Q: The target is a RelE/StbE family mRNA interferase toxin from a type II toxin-antitoxin system of Candidatus Collierbacteria, and the binder is a nanobody.

Target sequence: MKITLSSKAERQYKSLGKAVQIITTKRIRDLGNGERIQEKKLSGYKDIFRTRVGDYRLVYKKTSTEVFIVLIGHRREIYRLLKDLF

Starting design: QVQLVESGGGLVQPGGSLRLSCAASGFTSRLKNYAWFRQAPGKEREGVSWLRISDGSITYVDSVKDRFTISRHNANNTVYLQMNMLKPEDTAIYYCAAVSNDGEFILAFLYRYWGQGTQVTVSS

A model of the two together, with the target as the first chain:
Amino acid sequence: MKITLSSKAERQYKSLGKAVQIITTKRIRDLGNGERIQEKKLSGYKDIFRTRVGDYRLVYKKTSTEVFIVLIGHRREIYRLLKDLF
Amino acid sequence: QVQLVESGGGLVQPGGSLRLSCAASGFTSRLKNYAWFRQAPGKEREGVSWLRISDGSITYVDSVKDRFTISRHNANNTVYLQMNMLKPEDTAIYYCAAVSNDGEFILAFLYRYWGQGTQVTVSS
């Protein structure tokens, strides 16, 4: 699957600590490979999913051919960040 | 474990040609994507060409389309970048990169294995 990032997700990725970046990168590679990961569909949003990366959450839209990374945020902020986008 | 070693860089005049090589060694049978990236002085690293092993797909950044050709020689685990009609703006350190995950991976951070880079300078 093709991987793309929102402008905000790109900035959020660059601001992550190194250890979190490594885990996040592996999770994104697994999504692109079509591997099964632990993910949760977000209620109230069409085709929006999230998965855990330590205390952070990776939020993405997924189709049969593409994964669009919407946000990378701390678990305490992720719902506020989502609300601000929609 | 995978190691990538680039070679073939150098100084060339505008309009000239160079062929870069990326020799892969180690557990190379698992590699699913190869790419060439470049970094010019004071700029961020940018993608140049991508090769997906599973379906043979090839992609180029628009600025090098019809001038550069990526290819792979399976017998010696080597990926090439033939660079023709070189311009001063092609001056950069060129990096070979690879990853074992299959997918359409165009972003540099998705690539796990990187060579040391080879300098290409296009100047009169």

How does this design sit on the target?

A: It meets the target through CDR3. Binder Phe109 rests against target Leu5, Tyr13, Thr25 and Ile28, and binder Phe105 against target Ile3, Arg29 and Gly32. Binder Leu110 touches target Ile3 and Ile28 and makes a backbone hydrogen bond to Arg29. Binder Glu104 pairs backbones with target Met1 and lies against Lys2. Binder Asn101 touches target Arg29 and Asn33, and the backbone of binder Asp102 hydrogen-bonds to that same Asn33.

Numbering is sequential along each chain and follows no antibody scheme. Every structure and every effect on binding described here is a computed prediction, not a measurement.

Q: What does Arg112→Glu in the binder do?

A: Computed binding is about the same, so the starting design remains the running best. Arg112 only grazes target Arg29, whereas glutamate settles against it. An opposite charge looks like a better neighbor for arginine, but here the closer contact brings no clear benefit.

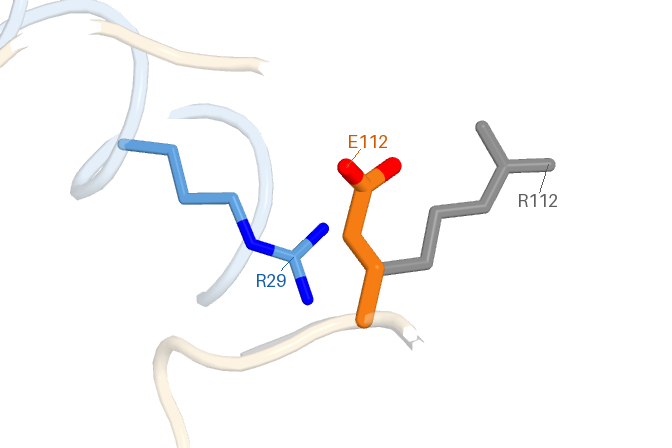
Arg112→Glu beside target Arg29, with the old side chain in gray, the new one in orange and the target in blue. The close-ups each come from a single predicted structure, whose polar contacts are dashed; the text goes by what most predictions agree on, which may be fewer bonds.

Q: How about Gly103→Ile?

A: Predicted affinity is far lower. Gly103 makes only slight contact with target Met1 and Gly32, and with isoleucine the binder has no reliable placement. The loop may need glycine's small size or its backbone freedom, and a branched side chain offers neither.

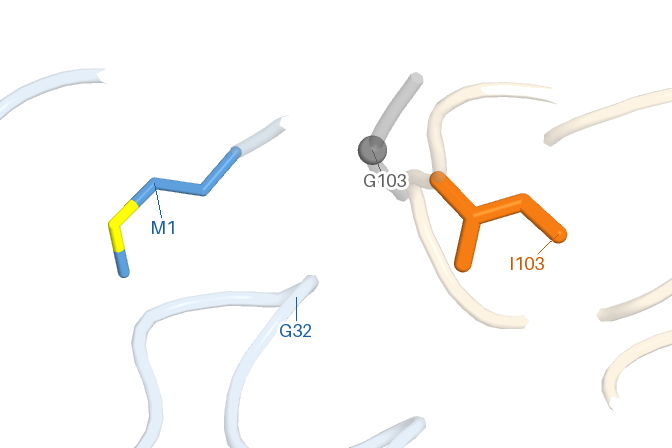
Gly103→Ile laid onto the earlier design's pose, near target Met1 and Gly32.

Q: What happens with Glu104→Arg?

A: Computed binding goes down sharply. Glu104 pairs with the backbone of target Met1 and lies against Lys2, while the arginine design's position is too uncertain to assign contacts. Plausibly, a negative side chain suits the neighboring lysine and a positive one is repelled.

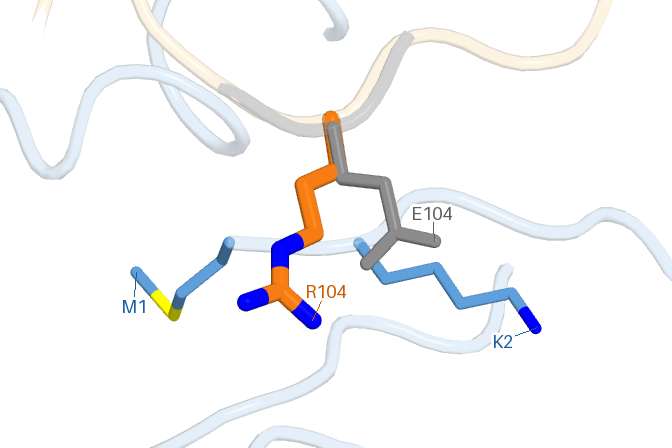
Glu104→Arg with target Met1 and Lys2.

Q: And Gly103→Trp?

A: This design is predicted to bind far more weakly. Glycine's light touch on target Met1 and Gly32 gives way to no dependable arrangement. As with isoleucine, the likely trouble is added bulk or lost flexibility in the loop.

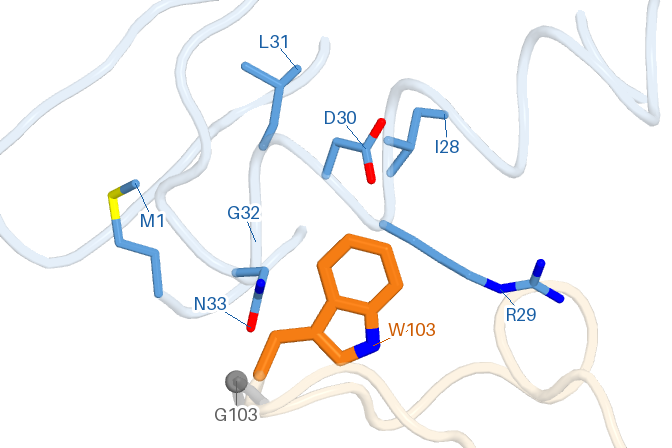
Gly103→Trp laid onto the earlier design's pose, with target Met1 and the stretch from Ile28 to Asn33.

Q: How does Leu110→Ala fare?

A: It is computed to be strongly unfavorable. Leucine spans target Ile3, on a strand, and Ile28, on a helix, and without it no convincing complex emerges. Alanine's methyl group is probably too short to cover these two hydrophobic side chains.

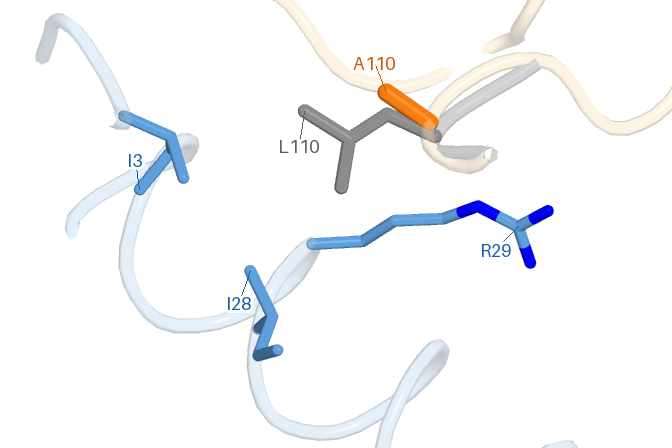
Leu110→Ala laid onto the earlier design's pose, with target Ile3, Ile28 and Arg29.

Q: What about Leu110→Val?

A: Predicted affinity is again much lower, and the binder's placement is uncertain. Valine is hydrophobic, but it is shorter than leucine and branches closer to the backbone. This suggests that meeting target Ile3 and Ile28 takes a particular reach and shape as well as a nonpolar surface.

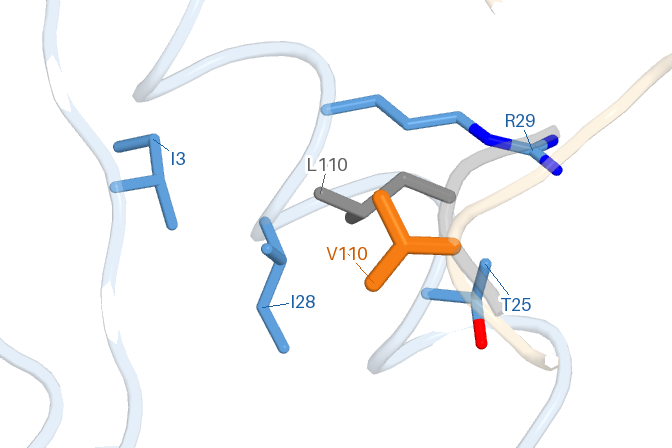
Leu110→Val among target Ile3, Thr25, Ile28 and Arg29.

Q: What comes of Ile106→Leu?

A: Computed binding goes down steeply. Ile106 only brushes target Lys2, yet its isomer leaves the binder without a trustworthy position. The contacts don't explain so large an effect.

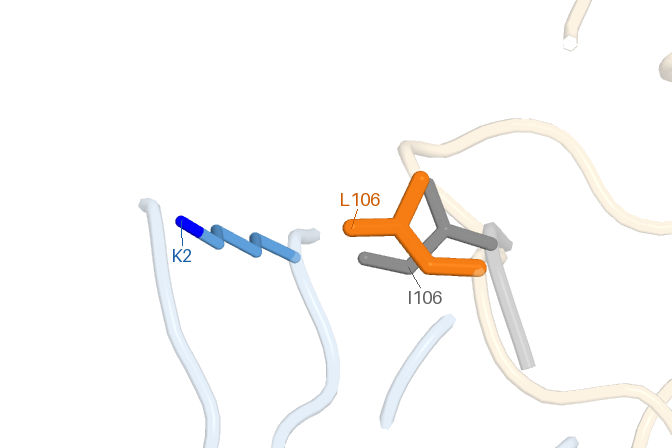
Ile106→Leu near target Lys2.

Q: And Ile106→Thr?

A: This design is predicted to bind more tightly and becomes the running best, so Thr106 carries forward. The faint contact with target Lys2 gives way to no consistent contact, so the interface offers no direct explanation. Threonine and isoleucine both branch at the first side-chain carbon, unlike leucine. Perhaps that supports the loop's shape, with the smaller, polar threonine better suited to the surroundings.

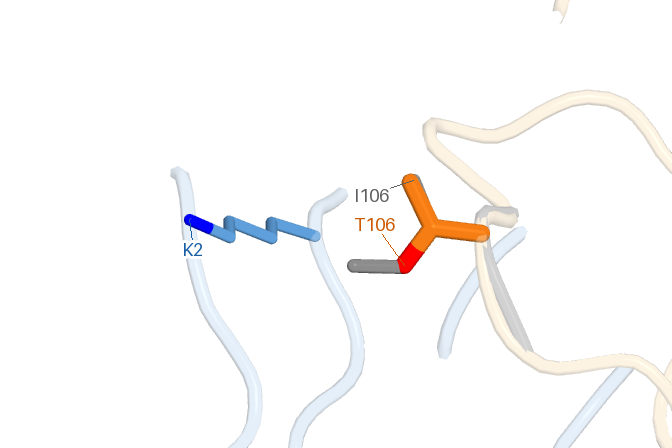
Ile106→Thr near target Lys2.

Q: On that background, what does Glu104→Tyr do?

A: Predicted affinity is lower, so glutamate stays. Tyrosine keeps the backbone pairing with target Met1 and the contact with Lys2, and it also leans on Met1. Since the extra contact doesn't pay off, losing the negative charge near Lys2 may be the cost, which would also fit the larger drop with arginine.

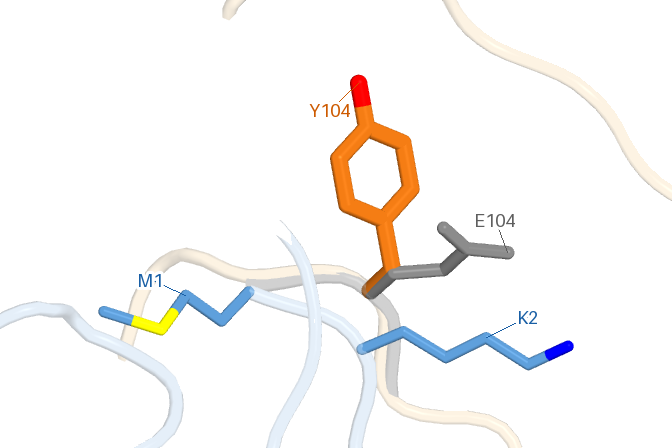
Glu104→Tyr with target Met1 and Lys2.

Q: How does Gly103→Asn/Tyr111→Ala turn out?

A: The pair is computed to be highly unfavorable, with no well-defined complex. Beforehand, Gly103 just skims target Met1 and Gly32, and Tyr111 skims target Arg29. The earlier losses at position 103 make asparagine a suspect, but removing the tyrosine ring could also matter.

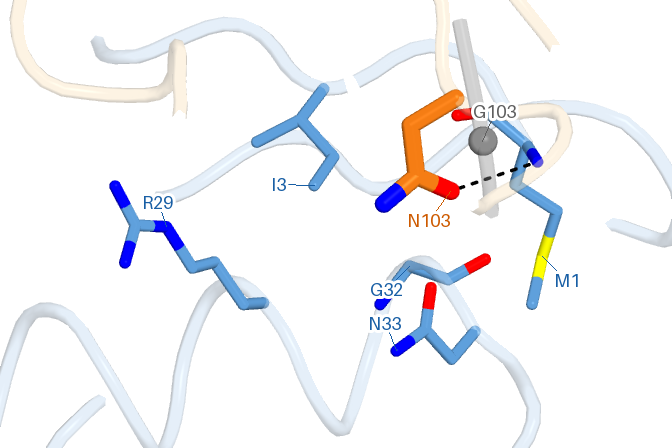
Gly103→Asn with target Met1, Ile3, Arg29, Gly32 and Asn33.

Q: What about Asn101→Gly/Phe105→Tyr?

A: Predicted affinity is essentially unchanged, and neither substitution is kept. Gly101 gives up asparagine's contact with target Arg29 and only grazes Asn33. Tyr105 still lies against target Ile3 and Arg29, trading the Gly32 contact for a hydrogen bond to the Arg29 backbone. Binder Asp102 also loses its backbone pairing with target Asn33. These gains and losses may cancel.

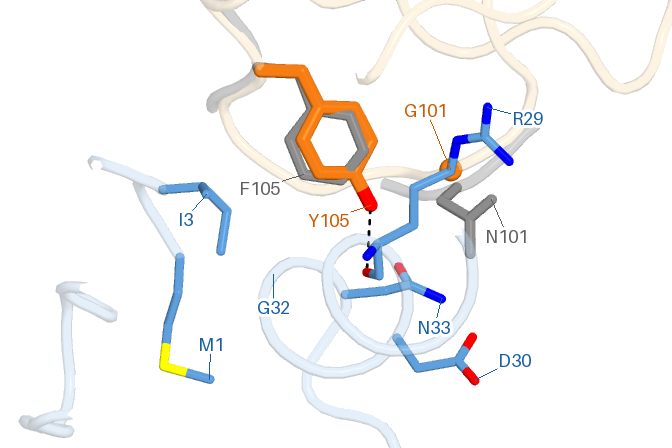
Asn101→Gly/Phe105→Tyr with target Ile3, Arg29, Gly32 and Asn33.

Q: What does Asn101→Tyr/Arg112→Glu give?

A: Computed binding goes up, and both substitutions join Thr106 in the running best. Asn101 touches target Arg29 on this background, while the larger tyrosine reaches Asn33 too. Glu112 rests against target Arg29, which arginine hardly reaches. Arg112→Glu alone is neutral in the starting design, so the ring's broader coverage of the helix may be what helps, though the two could act together.

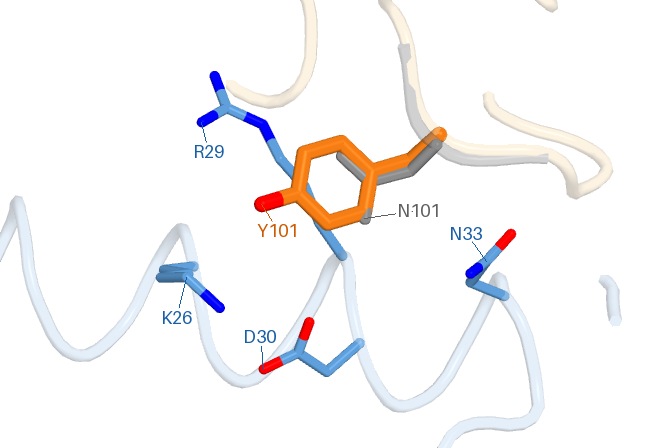
Asn101→Tyr with target Lys26, Arg29, Asp30 and Asn33.

Q: And Phe105→Val/Glu112→Met?

A: That design is predicted to bind much more weakly and cannot be placed with confidence. Valine probably can't fill the ring's space against target Ile3, Arg29 and Gly32, while methionine removes the negative charge beside Arg29. Either or both could be responsible.

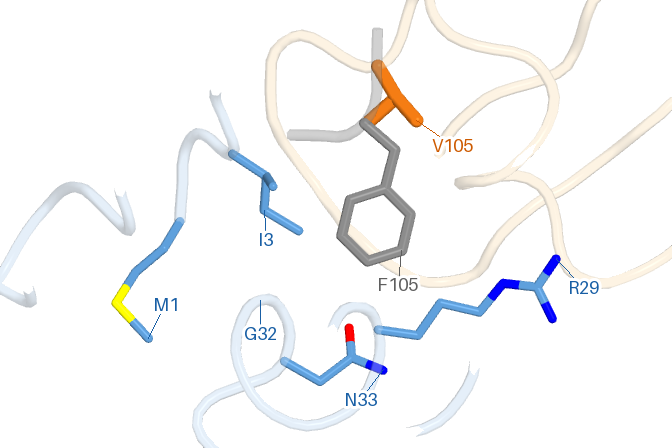
Phe105→Val with target Met1, Ile3, Arg29, Gly32 and Asn33.

Q: What is the effect of Leu107→Tyr?

A: Predicted affinity is higher, and Tyr107 enters the running best. Leucine scarcely reaches target Ile3 and Leu5. Tyrosine lies against target Thr4, Leu5 and Glu10 and hydrogen-bonds to the Leu5 backbone. It seems to suit this strand because it offers both a broad ring for packing and the capacity for polar bonding.

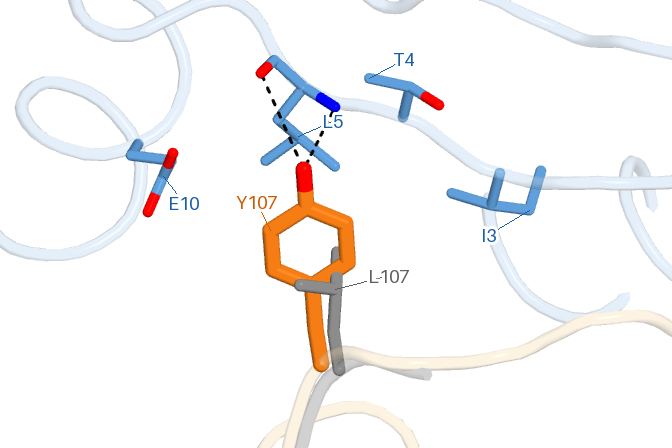
Leu107→Tyr with target Ile3, Thr4, Leu5 and Glu10.

Q: How about Phe109→Asp/Glu112→Gln?

A: Computed binding goes down a long way, and no reliable arrangement remains. Phe109 occupies a largely hydrophobic patch formed by target Leu5, Tyr13, Thr25 and Ile28, where burying a small, charged aspartate should be costly. That is the likelier cause, but glutamine also removes the charge next to target Arg29, and the effects aren't separated.

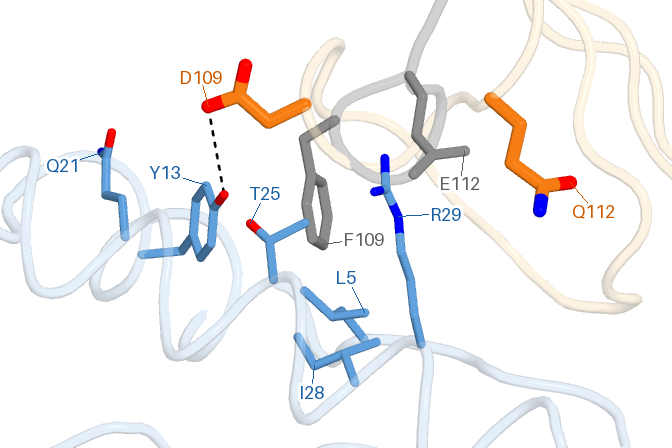
Phe109→Asp/Glu112→Gln with target Leu5, Tyr13, Thr25, Ile28 and Arg29.

Q: What happens with Leu110→Phe?

A: It is computed to be very unfavorable. Phenylalanine touches target Ile3 and Ile28 and keeps the backbone hydrogen bond to Arg29, just as leucine does, so the contacts don't account for the drop. Taken with alanine and valine, it suggests a space closely fitted to leucine, where a ring causes strain.

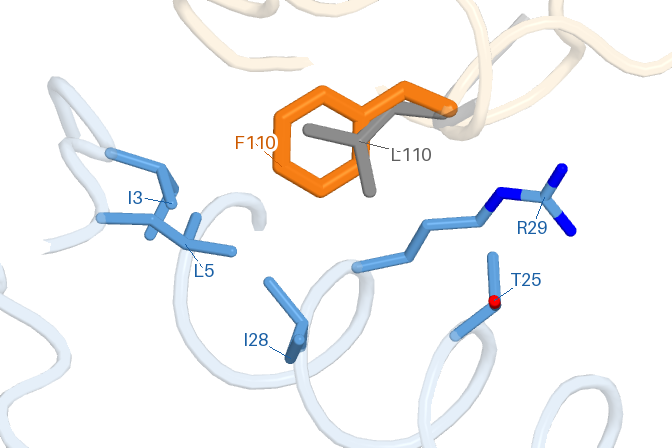
Leu110→Phe among target Ile3, Leu5, Thr25, Ile28 and Arg29.

Q: And Tyr101→Gly/Tyr107→His?

A: Computed binding holds about level, so both tyrosines stay. In the running best, Tyr101 covers target Lys26, Arg29 and Asn33, whereas glycine merely brushes Asn33. His107 still touches target Leu5 and hydrogen-bonds to Glu10, but loses the Thr4 contact and the bond to the Leu5 backbone.

Other contacts shift too. Target Asn33 loses its backbone pairing with binder Asp102, but gains a hydrogen bond from the backbone of binder Gly103 and a contact with binder Phe105. Binder Glu112 forms a salt bridge with target Arg29. These additions may offset the losses.

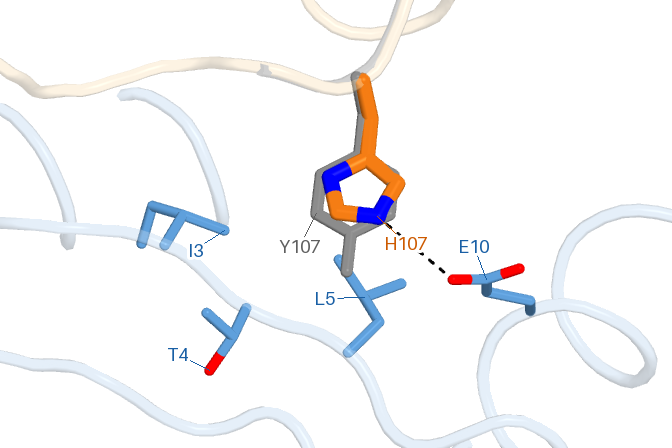
Tyr107→His with target Ile3, Thr4, Leu5 and Glu10.

Q: How does Glu104→Asp/Leu110→Lys fare?

A: Predicted affinity is far lower, with no credible placement of the binder. In the running best, Glu104 pairs backbones with target Met1 and Ile3 and touches Lys2; aspartate keeps the charge but is shorter. Lysine puts a charge where leucine meets target Ile3 and Ile28. The sensitivity of position 110 points toward lysine, without clearing aspartate.

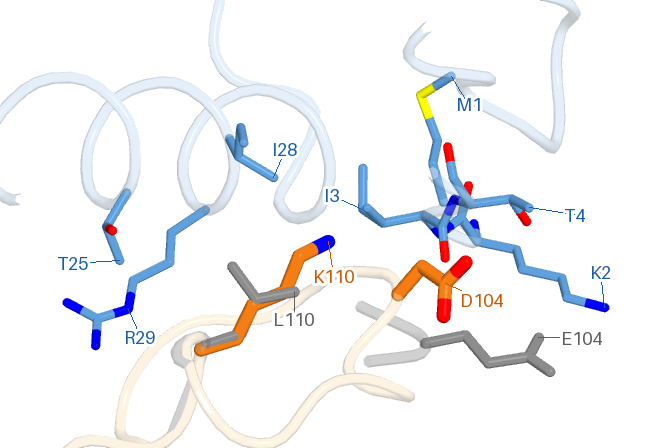
Glu104→Asp/Leu110→Lys laid onto the earlier design's pose, with target Met1, Lys2, Ile3, Ile28 and Arg29.

Q: What does Phe105→Trp do?

A: The design is predicted to bind far more weakly. Tryptophan retains the contacts with target Ile3, Arg29 and Gly32 and adds a hydrogen bond to the Met1 backbone, but binder Asp102 loses its backbone pairing with target Asn33. That pairing also disappears in designs with unchanged computed binding, so it is an incomplete explanation. The larger ring may crowd the loop.

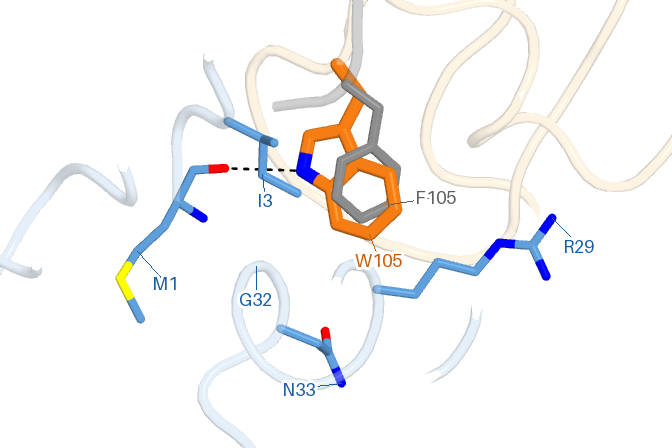
Phe105→Trp with target Met1, Ile3, Arg29, Gly32 and Asn33.

Q: Which design is best overall?

A: The one carrying Asn101→Tyr/Ile106→Thr/Leu107→Tyr/Arg112→Glu. Its predicted affinity is far higher than the starting design's, and its interface is modelled with confidence. Beyond CDR3, the binder's framework residue Glu44 forms a salt bridge with target Lys14.

Final sequence: QVQLVESGGGLVQPGGSLRLSCAASGFTSRLKNYAWFRQAPGKEREGVSWLRISDGSITYVDSVKDRFTISRHNANNTVYLQMNMLKPEDTAIYYCAAVSYDGEFTYAFLYEYWGQGTQVTVSS

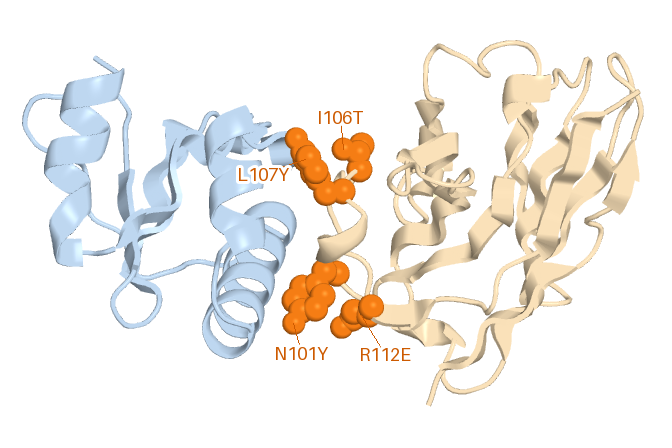
The whole final complex, with the target in pale blue, the binder in pale orange and the side chains that differ from the start as orange spheres.

Q: So what does this target want from a binder?

A: The predictions favor a closely fitted hydrophobic core in CDR3: Phe105 against target Ile3 and Arg29, Phe109 in the patch around target Leu5 and Tyr13, and Leu110 across target Ile3 and Ile28. Around that core they favor glycine at binder position 103, glutamate at 104 beside target Lys2, threonine at 106, and tyrosine at 107 along target Thr4 and Leu5. Binder Tyr101 and Glu112 are favored as a pair around target Arg29. Tyrosine at 105 and histidine at 107 appear tolerated, though each is seen only alongside glycine at 101.

The predictions argue against smaller or larger replacements for binder Leu110, bulk at 103, arginine or tyrosine at 104, tryptophan at 105 and leucine at 106. Less certainly, because the evidence comes from paired substitutions, they also disfavor a small side chain at 105 and a charge at 109 or 110.